Designing an antibody Fv against a BlaI/MecI/CopY family regulator

Target, a BlaI/MecI/CopY family transcriptional regulator from the Bacillus cereus group: MGNKQTKLTEREHKVLSFISYGKENAITVKDIIAVIGGTDEEIRAIVRRLIEKHGYLVGSSNRIGRSGYYRPETNEEKAEAVSKLEKRAAEILKRANIMRNLPL

Starting Fv, with heavy chain (HC) and light chain (LC) each numbered sequentially: VH: QVQLVQSGAEVKKPGSSVKVSCKASGYTFTDHDMHWVRQAPGQGLEWIGVILLEYGNEAYNQKFKGRATITADKSTSTAYMELSSLRSEDTAVYYCARPAKRGRLRLLYLDVWGQGTLVTVSS VL: QIQLTQSPSSLSASVGDRVTITCSASSSVNYIYWYQQKPGKAPKAWIYKTSNLESGVPSRFSGSGSGTDYTLTISSLQPEDFATYYCQQAAGPIFTFGGGTKVEIK

Folding the sequences together gives this model.
């Protein structure tokens, strides 16, 4: 998966433009939908493509009053965003390993 | 010195359009977003929309979607707001304003305002 | 879209009074920003990120709050403080203003 920025669709470009730098500037999916329409699933899929296909760094915040997507501005914010994803992946793998050993 | 200078007052008939200009100076025009805010006589501030000059993209208050158009001319460092299908309730002072910024971090408040443009809609 | 409700819409107070203005959001917001506006003038940024005073704002002003409920307080009202105060929130580049609170001399 490359980190090189590639050509965005019009809708991908519009979503990216609303995702501001800085965790304090996080924007919710609901607020993005209020402006450009669409569904929660579509907006989240666009954000995944911004990261995975187009190489944009996008973090998520779920602190009370600070929910949403943002673009990390500092190495600290980047590390935090990456760590959050790594922690969720570890939780998922832990659950899968437990399930593997449970009886029918 | 950072400055936003707006076009002069306008008197318009219902059903027509108005286009207000906002000339920026004293900073790199494309480094900041440009917002438009209006204020009807005796009323509060109402956000119209923004142009994201770095991206060349806009967002609008749903109330004005379909009637408001925000554009910019980068060569003259001038932003524009056009409001169509004018009604008497569109009588207001229209402001351009830019948000504060620290590096690439957009601060989420308006630190420099234009002087305002009175638009009067009457028959 | 988030609605900001300011309370009261106007108030009359005397010099020296403690004044408190509220700003309530329809759902949780990250920060509230405050502006002061005097008649015939553009608004001025006054308090940013809920509690931080802009340069030149007197220390008698303070801001506080979290979640949906925020306040601006003037500890001892002065003649130059008679103005209209607006709260504002942002969702990325998308802004919303409160309806304003006019502070008048009694």
């Amino acid at each position: 998966m490359g980190n090189k920025q590639t050509k965005l669709t019009e809708r991908e470009h519009k979503v990216l433009s609303f995702i501001s730098y800085g965790k304090e500037n996080a924007i919710t999916v609901k607020d993005i939908i209020a402006v450009i329409g669409g569904t929660d699933e579509e907006i989240r899929a666009i954000v995944r493509r911004l990261i995975e296909k187009h190489g944009y760094l996008v973090g998520s915040s779920n602190r009370i009053g600070r929910s949403g997507y943002y673009r990390p501005e500092t190495n600290e914010e980047k590390a935090e965003a990456v760590s959050k994803l790594e922690k969720r992946a570890a939780e998922i793998l832990k659950r899968a390993n437990i399930m593997r050993n449970l009886p029918l | 010195q950072v400055q936003l200078v707006q076009s002069g007052a306008e008197v318009k008939k219902p059903g027509s359009s108005v286009k207000v200009s906002c000339k920026a100076s004293g900073y790199t025009f494309t480094d900041h977003d440009m917002h438009w805010v209006r204020q009807a006589p005796g009323q509060g501030l109402e956000w119209i929309g923004v142009i994201l000059l770095e991206y060349g993209n806009e967002a609008y208050n749903q109330k004005f979607k379909g009637r408001a158009t925000i554009t910019a001319d980068k060569s003259t460092s001038t932003a524009y707001m056009e409001l169509s299908s004018l009604r008497s309730e569109d009588t207001a002072v229209y402001y351009c304003a830019r948000p504060a910024k620290r590096g690439r971090l957009r601060l989420l408040y308006l630190d420099v305002w234009g002087q305002g443009t009175l638009v009067t809609v009457s028959s | 879209q988030i609605q900001l409700t300011q309370s009261p819409s106007s108030l009359s107070a005397s010099v020296g009074d403690r004044v408190t203005i509220t700003c309530s959001a329809s759902s949780s917001v990250n920060y509230i920003y405050w502006y002061q506006q005097k008649p015939g003038k553009a608004p001025k940024a006054w308090i940013y990120k809920t509690s931080n005073l802009e340069s030149g704002v007197p220390s008698r002003f303070s801001g506080s709050g979290s979640g949906t409920d925020y306040t601006l307080t003037i500890s001892s009202l002065q003649p130059e403080d008679f103005a209209t105060y607006y709260c504002q929130q942002a969702a990325g580049p998308i802004f919303t203003f409160g309806g304003g609170t006019k502070v008048e001399i009694k």

Every structure and binding outcome here is a computed prediction, and none comes from measurement.

Mutant 1 puts isoleucine in place of HC Arg104, threonine in place of LC Asn30 and tyrosine in place of LC Pro93. It is predicted to impair binding severely. In the starting design, HC Arg104 hydrogen-bonds to target Tyr21 and lies against it, LC Asn30 meets target Arg66, and LC Pro93 rests on target Phe18. The mutant has no reliable pose, so the damage cannot be traced to one substitution. The starting design remains the incumbent, the best so far.

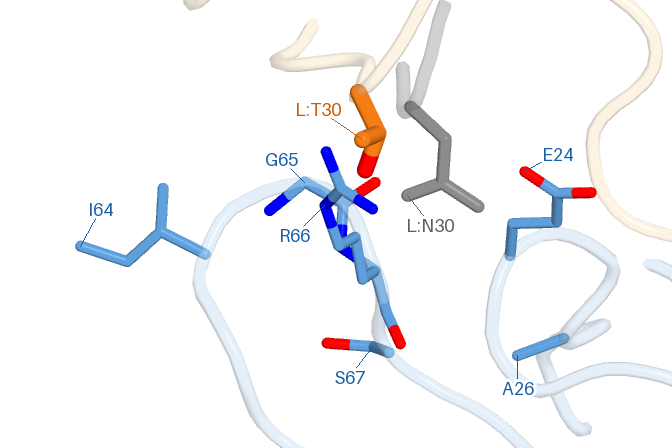
Threonine in place of LC Asn30, overlaid on the earlier pose near target Glu24 and Arg66, with the old side chain gray, the new one orange and target residues blue. Throughout, dashed lines are the polar contacts of just the one model drawn; some don't hold up in repeat predictions, and the text doesn't count them.

Mutant 2 has serine in place of HC Tyr55, threonine in place of HC Arg104 and glutamine in place of LC Asn30. The set is expected to hurt badly and is dropped. HC Tyr55, in CDR-H2, normally lies against target His13 and Ser17 and hydrogen-bonds to target Arg71. Serine and threonine probably lack the reach of the side chains they replace, but there is no dependable model of the complex to confirm this.

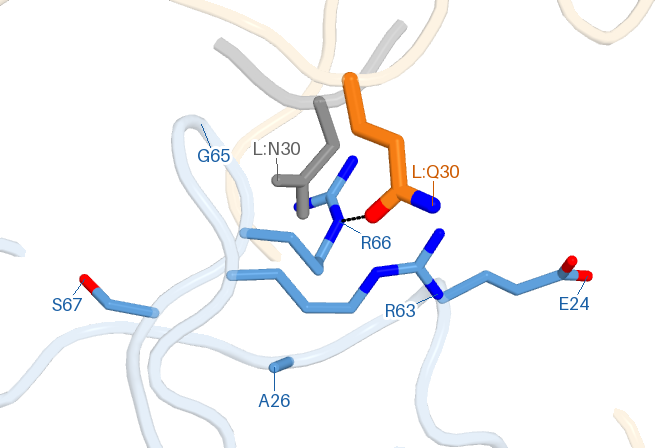
Glutamine in place of LC Asn30, with target Glu24, Arg63 and Arg66.

Mutant 3 combines tyrosine in place of HC Arg104, phenylalanine in place of HC Leu108 and valine in place of LC Ile94. Predicted binding is greatly impaired, and the incumbent stays. The original residues touch target Tyr21, Asn25 and Val35, respectively, and their replacements cannot be placed with confidence. Every mutant so far removes HC Arg104, which makes it a suspect, though always in company with other substitutions.

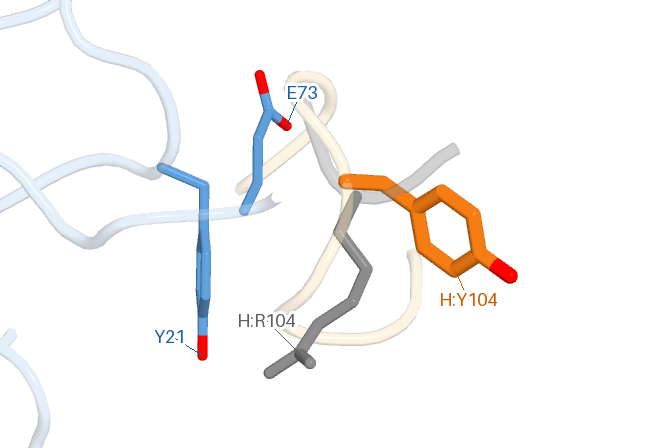
Tyrosine in place of HC Arg104, with target Tyr21 and Glu73.

Mutant 4 carries only lysine in place of HC Leu105, in CDR-H3. It is predicted to improve binding and becomes the incumbent. Leucine simply leans on target Glu73. Lysine lies against target Tyr21, Glu24 and Glu73 and forms salt bridges with both glutamates. The likely explanation is that its long hydrocarbon stem preserves packing while its positive tip complements an acidic patch.

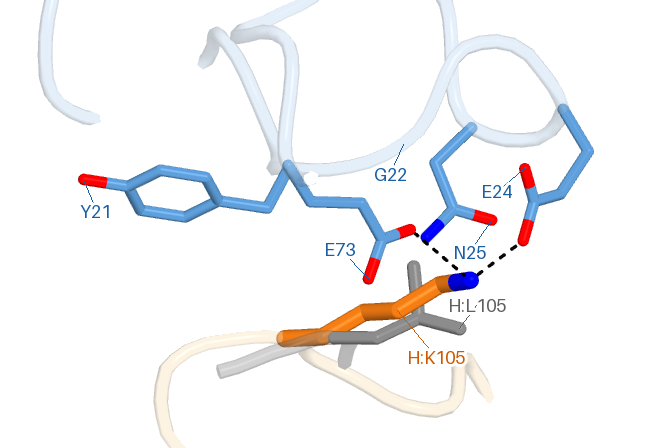
Lysine in place of HC Leu105, with target Tyr21, Glu24 and Glu73.

Mutant 5 places glycine in place of HC Arg104. This alone is expected to hurt severely, so arginine stays. Glycine has no side chain to supply the hydrogen bond or the packing with target Tyr21, and no trustworthy pose emerges. This isolates the importance of position 104: arginine appears to anchor CDR-H3, although the flexibility of glycine may add to the loss.

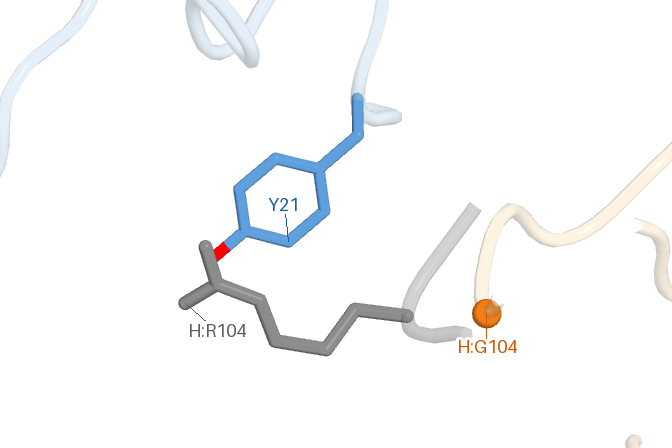
Glycine in place of HC Arg104, overlaid on the earlier pose beside target Tyr21.

Mutant 6 has phenylalanine in place of HC Leu52, in CDR-H2. The substitution is predicted to impair binding and is not kept. Both side chains sit against target Ser17 and Phe18, but nearby HC Tyr55 now loses its hydrogen bond to target Arg71. The larger ring finds no new partner and may be nudging its own loop out of position.

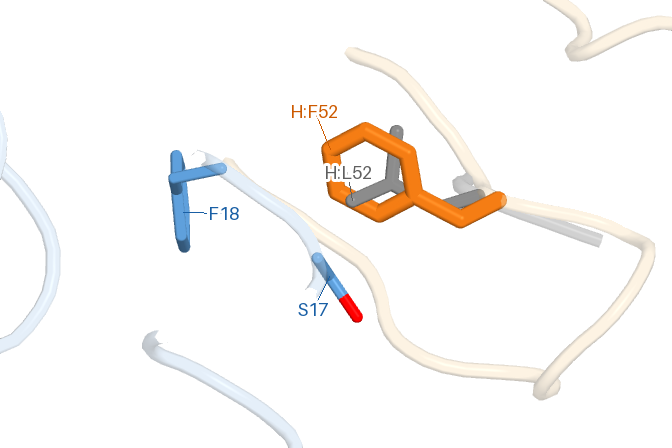
Phenylalanine in place of HC Leu52, with target Ser17 and Phe18.

Mutant 7, with phenylalanine in place of HC Asn57, is expected to hurt, leaving the incumbent unchanged. Asparagine touches target Lys14 and hydrogen-bonds to target Ser17. Phenylalanine spreads over His13, Lys14 and Ser17 of the target helix but cannot make that bond. Wider contact apparently fails to repay the loss of a polar partner for the serine hydroxyl.

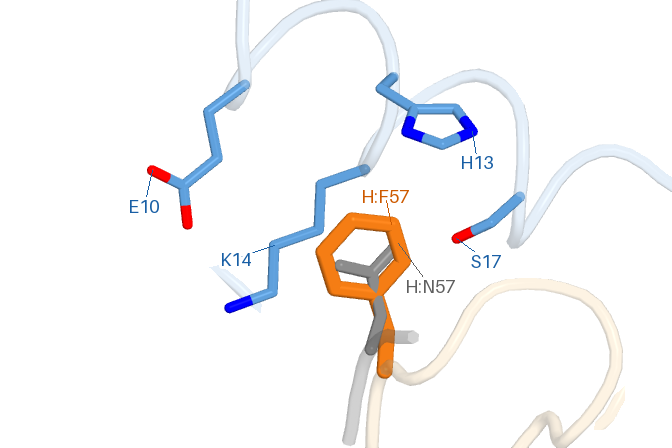
Phenylalanine in place of HC Asn57, with target His13, Lys14 and Ser17.

Mutant 8 introduces aspartate in place of LC Val29, in CDR-L1. Predicted binding is essentially unchanged, and valine is retained. Valine only grazes target Arg63, and aspartate only grazes target Arg63 and Ile64, while LC Asn30 loses a hydrogen bond to the backbone of target Glu24. No salt bridge forms, which suggests that this position is too peripheral to exploit the nearby positive charge.

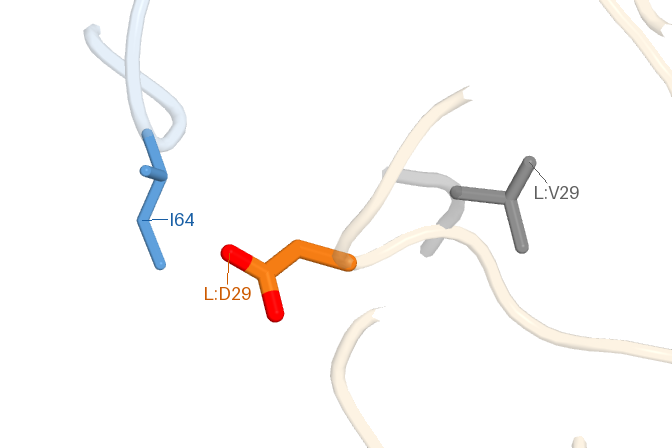
Aspartate in place of LC Val29 near target Ile64, with the old binder overlaid on the new pose.

Mutant 9 brings serine in place of HC Lys105, serine in place of LC Asn30 and proline in place of LC Ala91. Together they are predicted to impair binding, and none is kept. HC Ser105 hydrogen-bonds to the backbone of target Tyr21 but gives up both salt bridges. LC Ser30 touches target Arg66, losing the hydrogen bonds that asparagine makes to target Arg63 and the Glu24 backbone. LC Pro91 meets target Asp31, as alanine does. The lost polar contacts at the first two sites are plausible causes.

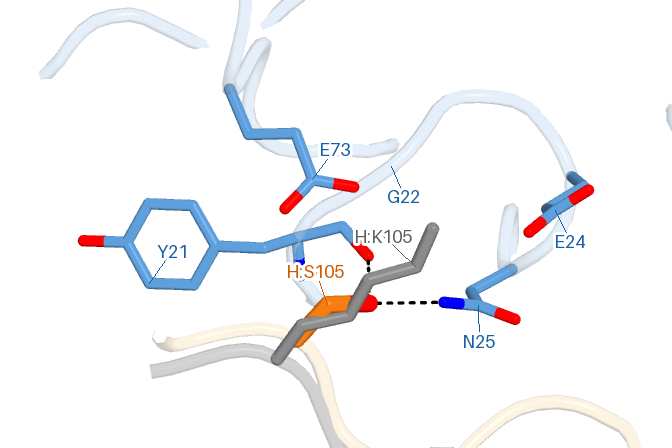
Serine in place of HC Lys105, with target Tyr21, Glu24 and Glu73.

Mutant 10 has asparagine in place of HC Leu52, lysine in place of HC Arg106 and phenylalanine in place of LC Tyr31. The combination is expected to hurt greatly and is discarded. In the incumbent, HC Arg106 hydrogen-bonds to target Ser20 and the Ser17 backbone, and its own backbone bonds to target Asn25. HC Leu52 covers target Ser17 and Phe18, and LC Tyr31 meets target Glu24. Lysine keeps the charge but lacks arginine's branched set of hydrogen-bond donors. That may matter, though without a credible pose the cause stays open.

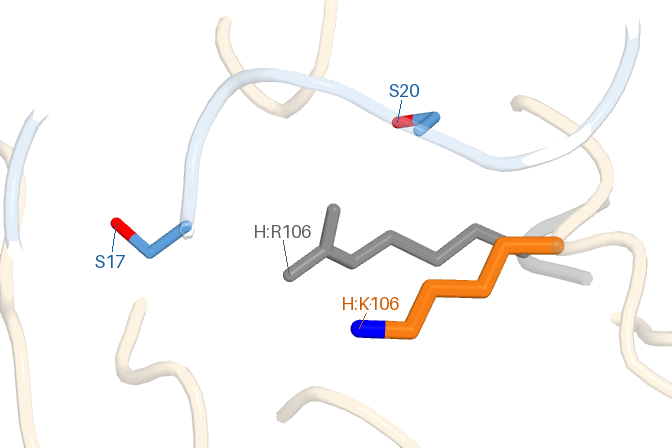
Lysine in place of HC Arg106, with target Ser17 and Ser20.

Mutant 11 puts arginine in place of LC Ala91, in CDR-L3. It is expected neither to help nor to hurt appreciably, so the incumbent stands. Simple packing against target Asp31 becomes a salt bridge, but LC Asn30 loses its bond to the backbone of target Glu24. The two changes may cancel, or the new charge pair may gain little over contact with water.

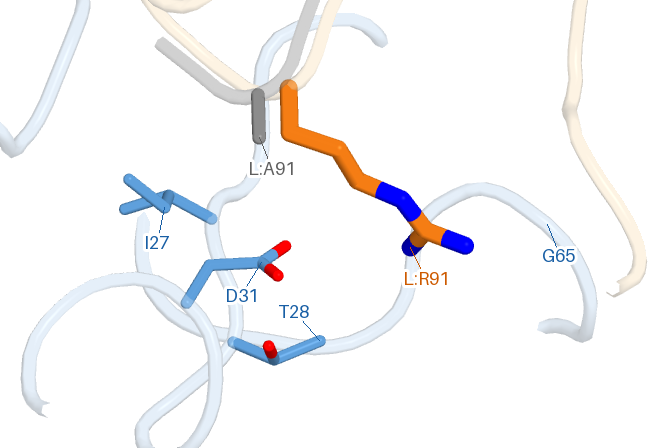
Arginine in place of LC Ala91, with target Ile27, Thr28 and Asp31.

Mutant 12 carries leucine in place of HC Tyr55, serine in place of HC Leu108 and histidine in place of LC Asn30. It is predicted to impair binding and is set aside. HC Leu55 keeps the backbone hydrogen bond to target His13 and contact with Ser17, but loses the packing against target His13 and the bond to Arg71. HC Ser108 scarcely reaches target Asn25. LC His30 preserves both hydrogen bonds of asparagine, so the two smaller HC side chains are the likelier causes.

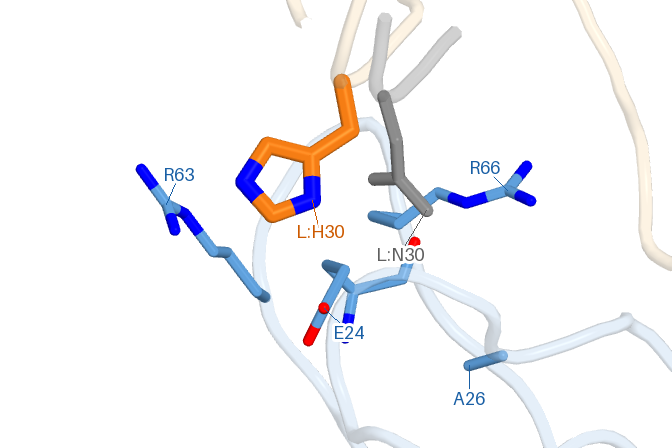
Histidine in place of LC Asn30, with target Glu24, Arg63 and Arg66.

Mutant 13 combines tryptophan in place of HC Ala59, valine in place of HC Lys105 and histidine in place of HC Leu108. These are expected to hurt and are not carried forward. Where alanine touches only target Phe18, tryptophan adds target Lys14, Val35 and Ile36 and a hydrogen bond to Ser17. However, HC Val105 makes no salt bridges, and HC His108 merely brushes target Ser20 and Asn25. The pose also shifts, separating HC Leu52 from target Phe18 and HC Asn57 from target Lys14, and breaking the bond from HC Arg106 to target Ser20. These scattered losses seem to outweigh the local gain.

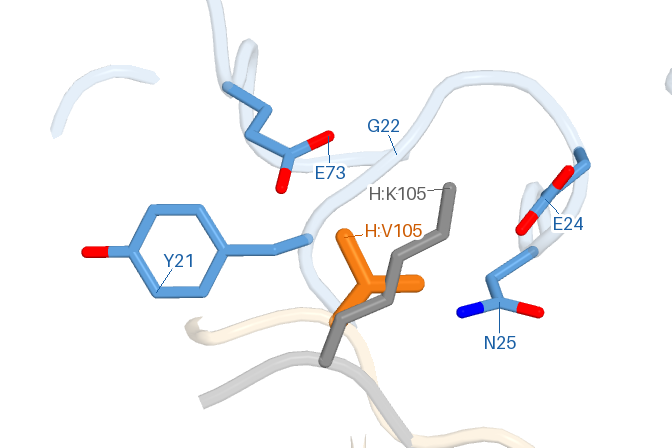
Valine in place of HC Lys105, with target Tyr21, Glu24 and Glu73.

Mutant 14 has valine in place of HC Leu52, tryptophan in place of HC Arg104 and leucine in place of HC Arg106. Predicted binding is sharply impaired, and the incumbent holds. No convincing pose remains once CDR-H3 loses both arginines, which bond to target Tyr21, Ser17 and Ser20. The result fits the idea that bulk cannot replace arginine at position 104, though either accompanying substitution could contribute.

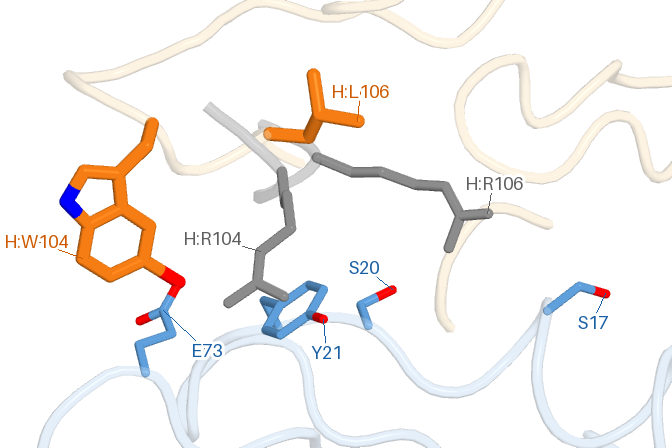
Leucine in place of HC Arg106 and tryptophan in place of HC Arg104, with target Ser17, Ser20, Tyr21 and Glu73.

Mutant 15 introduces arginine in place of HC Tyr55, histidine in place of HC Arg104 and isoleucine in place of LC Tyr31. It is expected to hurt severely and is rejected. The new contacts cannot be modelled reliably. Arginine at HC position 55 would bring a positive charge toward target Arg71, the tyrosine's former partner, but losing the hold of HC Arg104 on target Tyr21 might suffice on its own.

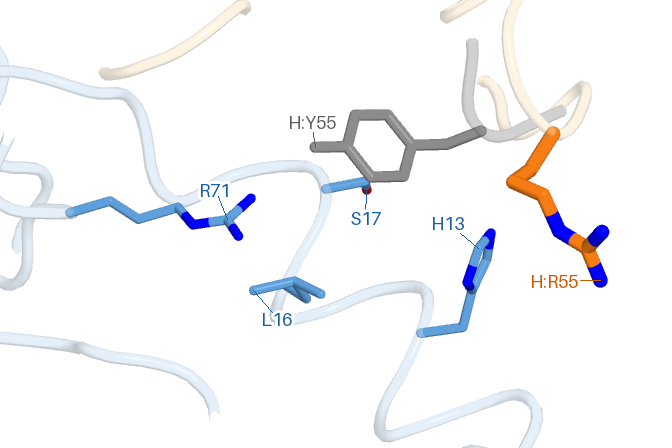
Arginine in place of HC Tyr55, overlaid on the earlier pose near target His13, Ser17 and Arg71.

Mutant 16 brings threonine in place of HC Asn57, serine in place of LC Ala91 and leucine in place of LC Ile94. The set is predicted to improve binding and joins HC Lys105 in a new incumbent. HC Thr57 keeps the contact with target Lys14 and the hydrogen bond to Ser17, and now also nestles against that serine. LC Ser91 adds a hydrogen bond to target Asp31, LC Leu94 reaches target Asp31 as well as Val35, and HC Ala59 gains contact with target Val35. These modest substitutions seem to refine the fit while preserving existing contacts, though none can be credited alone.

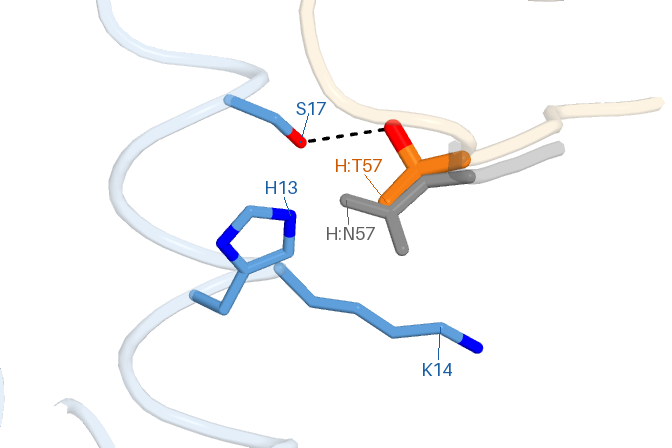
Threonine in place of HC Asn57, with target His13, Lys14 and Ser17.

Mutant 17 puts lysine in place of HC Tyr55, glutamate in place of HC Leu108 and tyrosine in place of LC Ser91. This is predicted to impair binding heavily, so mutant 16 remains the incumbent. The substitutions remove the side chains bonded to target Arg71 and Asp31 and put a charge where leucine meets target Asn25. Repulsion or crowding is possible, but the pose is too uncertain to say. Retaining HC Arg104 is evidently not enough.

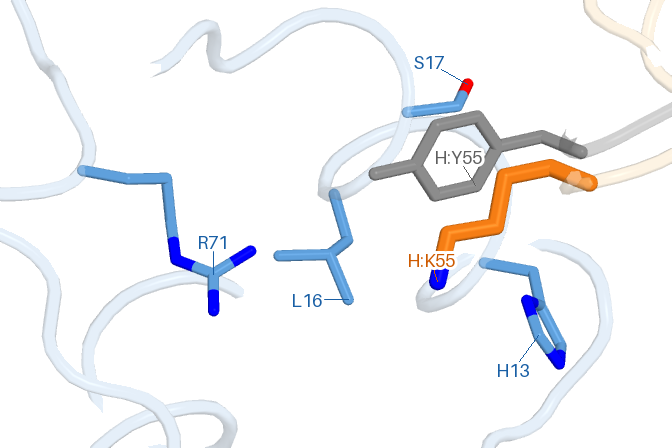
Lysine in place of HC Tyr55, with target His13, Leu16, Ser17 and Arg71.

Mutant 18 has leucine in place of HC Pro99, phenylalanine in place of HC Leu108 and phenylalanine in place of LC Tyr31. It is expected to help greatly and becomes the incumbent. HC Phe108 covers target Ser20 as well as Asn25, and HC Arg106 regains a hydrogen bond to the backbone of target Ser17. HC position 99 has no steady target contact before or after, so any effect may come through loop shape. Meanwhile, LC Phe31 only skims target Glu24, LC Ser91 loses its bond to target Asp31, and HC Ala59 and LC Asn30 part from target Val35 and Arg66, respectively. A better-seated CDR-H3 is plausible, but the contacts do not fully explain so large a gain. The two phenylalanines also appear in mutants 3 and 10, whose losses therefore probably depend on their other substitutions.

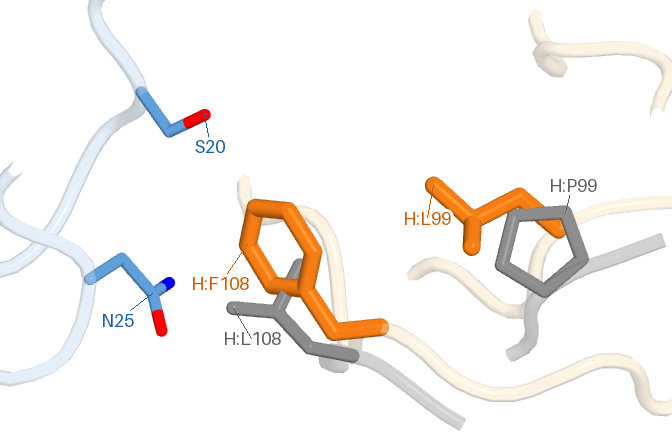
Phenylalanine in place of HC Leu108 and leucine in place of HC Pro99, with target Ser20 and Asn25.

The best design overall is mutant 18, predicted to bind far better than the start. It carries HC Thr57, Leu99, Lys105 and Phe108, together with LC Phe31, Ser91 and Leu94.

Final sequence: VH: QVQLVQSGAEVKKPGSSVKVSCKASGYTFTDHDMHWVRQAPGQGLEWIGVILLEYGTEAYNQKFKGRATITADKSTSTAYMELSSLRSEDTAVYYCARLAKRGRKRLFYLDVWGQGTLVTVSS VL: QIQLTQSPSSLSASVGDRVTITCSASSSVNFIYWYQQKPGKAPKAWIYKTSNLESGVPSRFSGSGSGTDYTLTISSLQPEDFATYYCQQASGPLFTFGGGTKVEIK

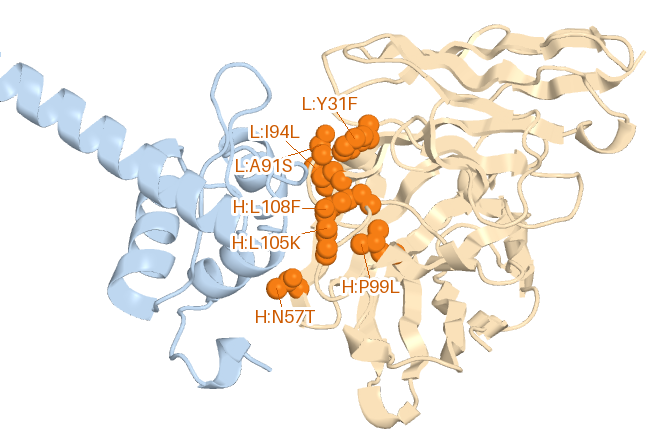
The whole final complex, with the target pale blue, the binder pale orange and side chains that differ from the start as orange spheres.

For this target, the predictions favor a positively charged CDR-H3 with specific partners: HC Arg104 on target Tyr21, HC Lys105 between target Glu24 and Glu73, and HC Arg106 bonded to target Ser17, Ser20 and Asn25. Single substitutions support the first two, while the evidence for the third comes from combinations. A large nonpolar side chain appears to suit HC position 108, with phenylalanine doing best alongside HC Leu99 and LC Phe31.

Along the target helix, the models prefer leucine at HC position 52, tyrosine at 55 to reach target Arg71, and a small hydrogen-bonding residue at 57 for target Ser17. The LC supports this with Lys49 paired to target Glu24 and with nonpolar Pro93 and Leu94 over the patch formed by target Phe18 and Val35. The predictions argue against replacing HC Arg104, removing the charge at HC position 105, adding positive charge at 55, or putting phenylalanine at 52 or 57. Extra charges at LC positions 29 and 91 bring no expected benefit.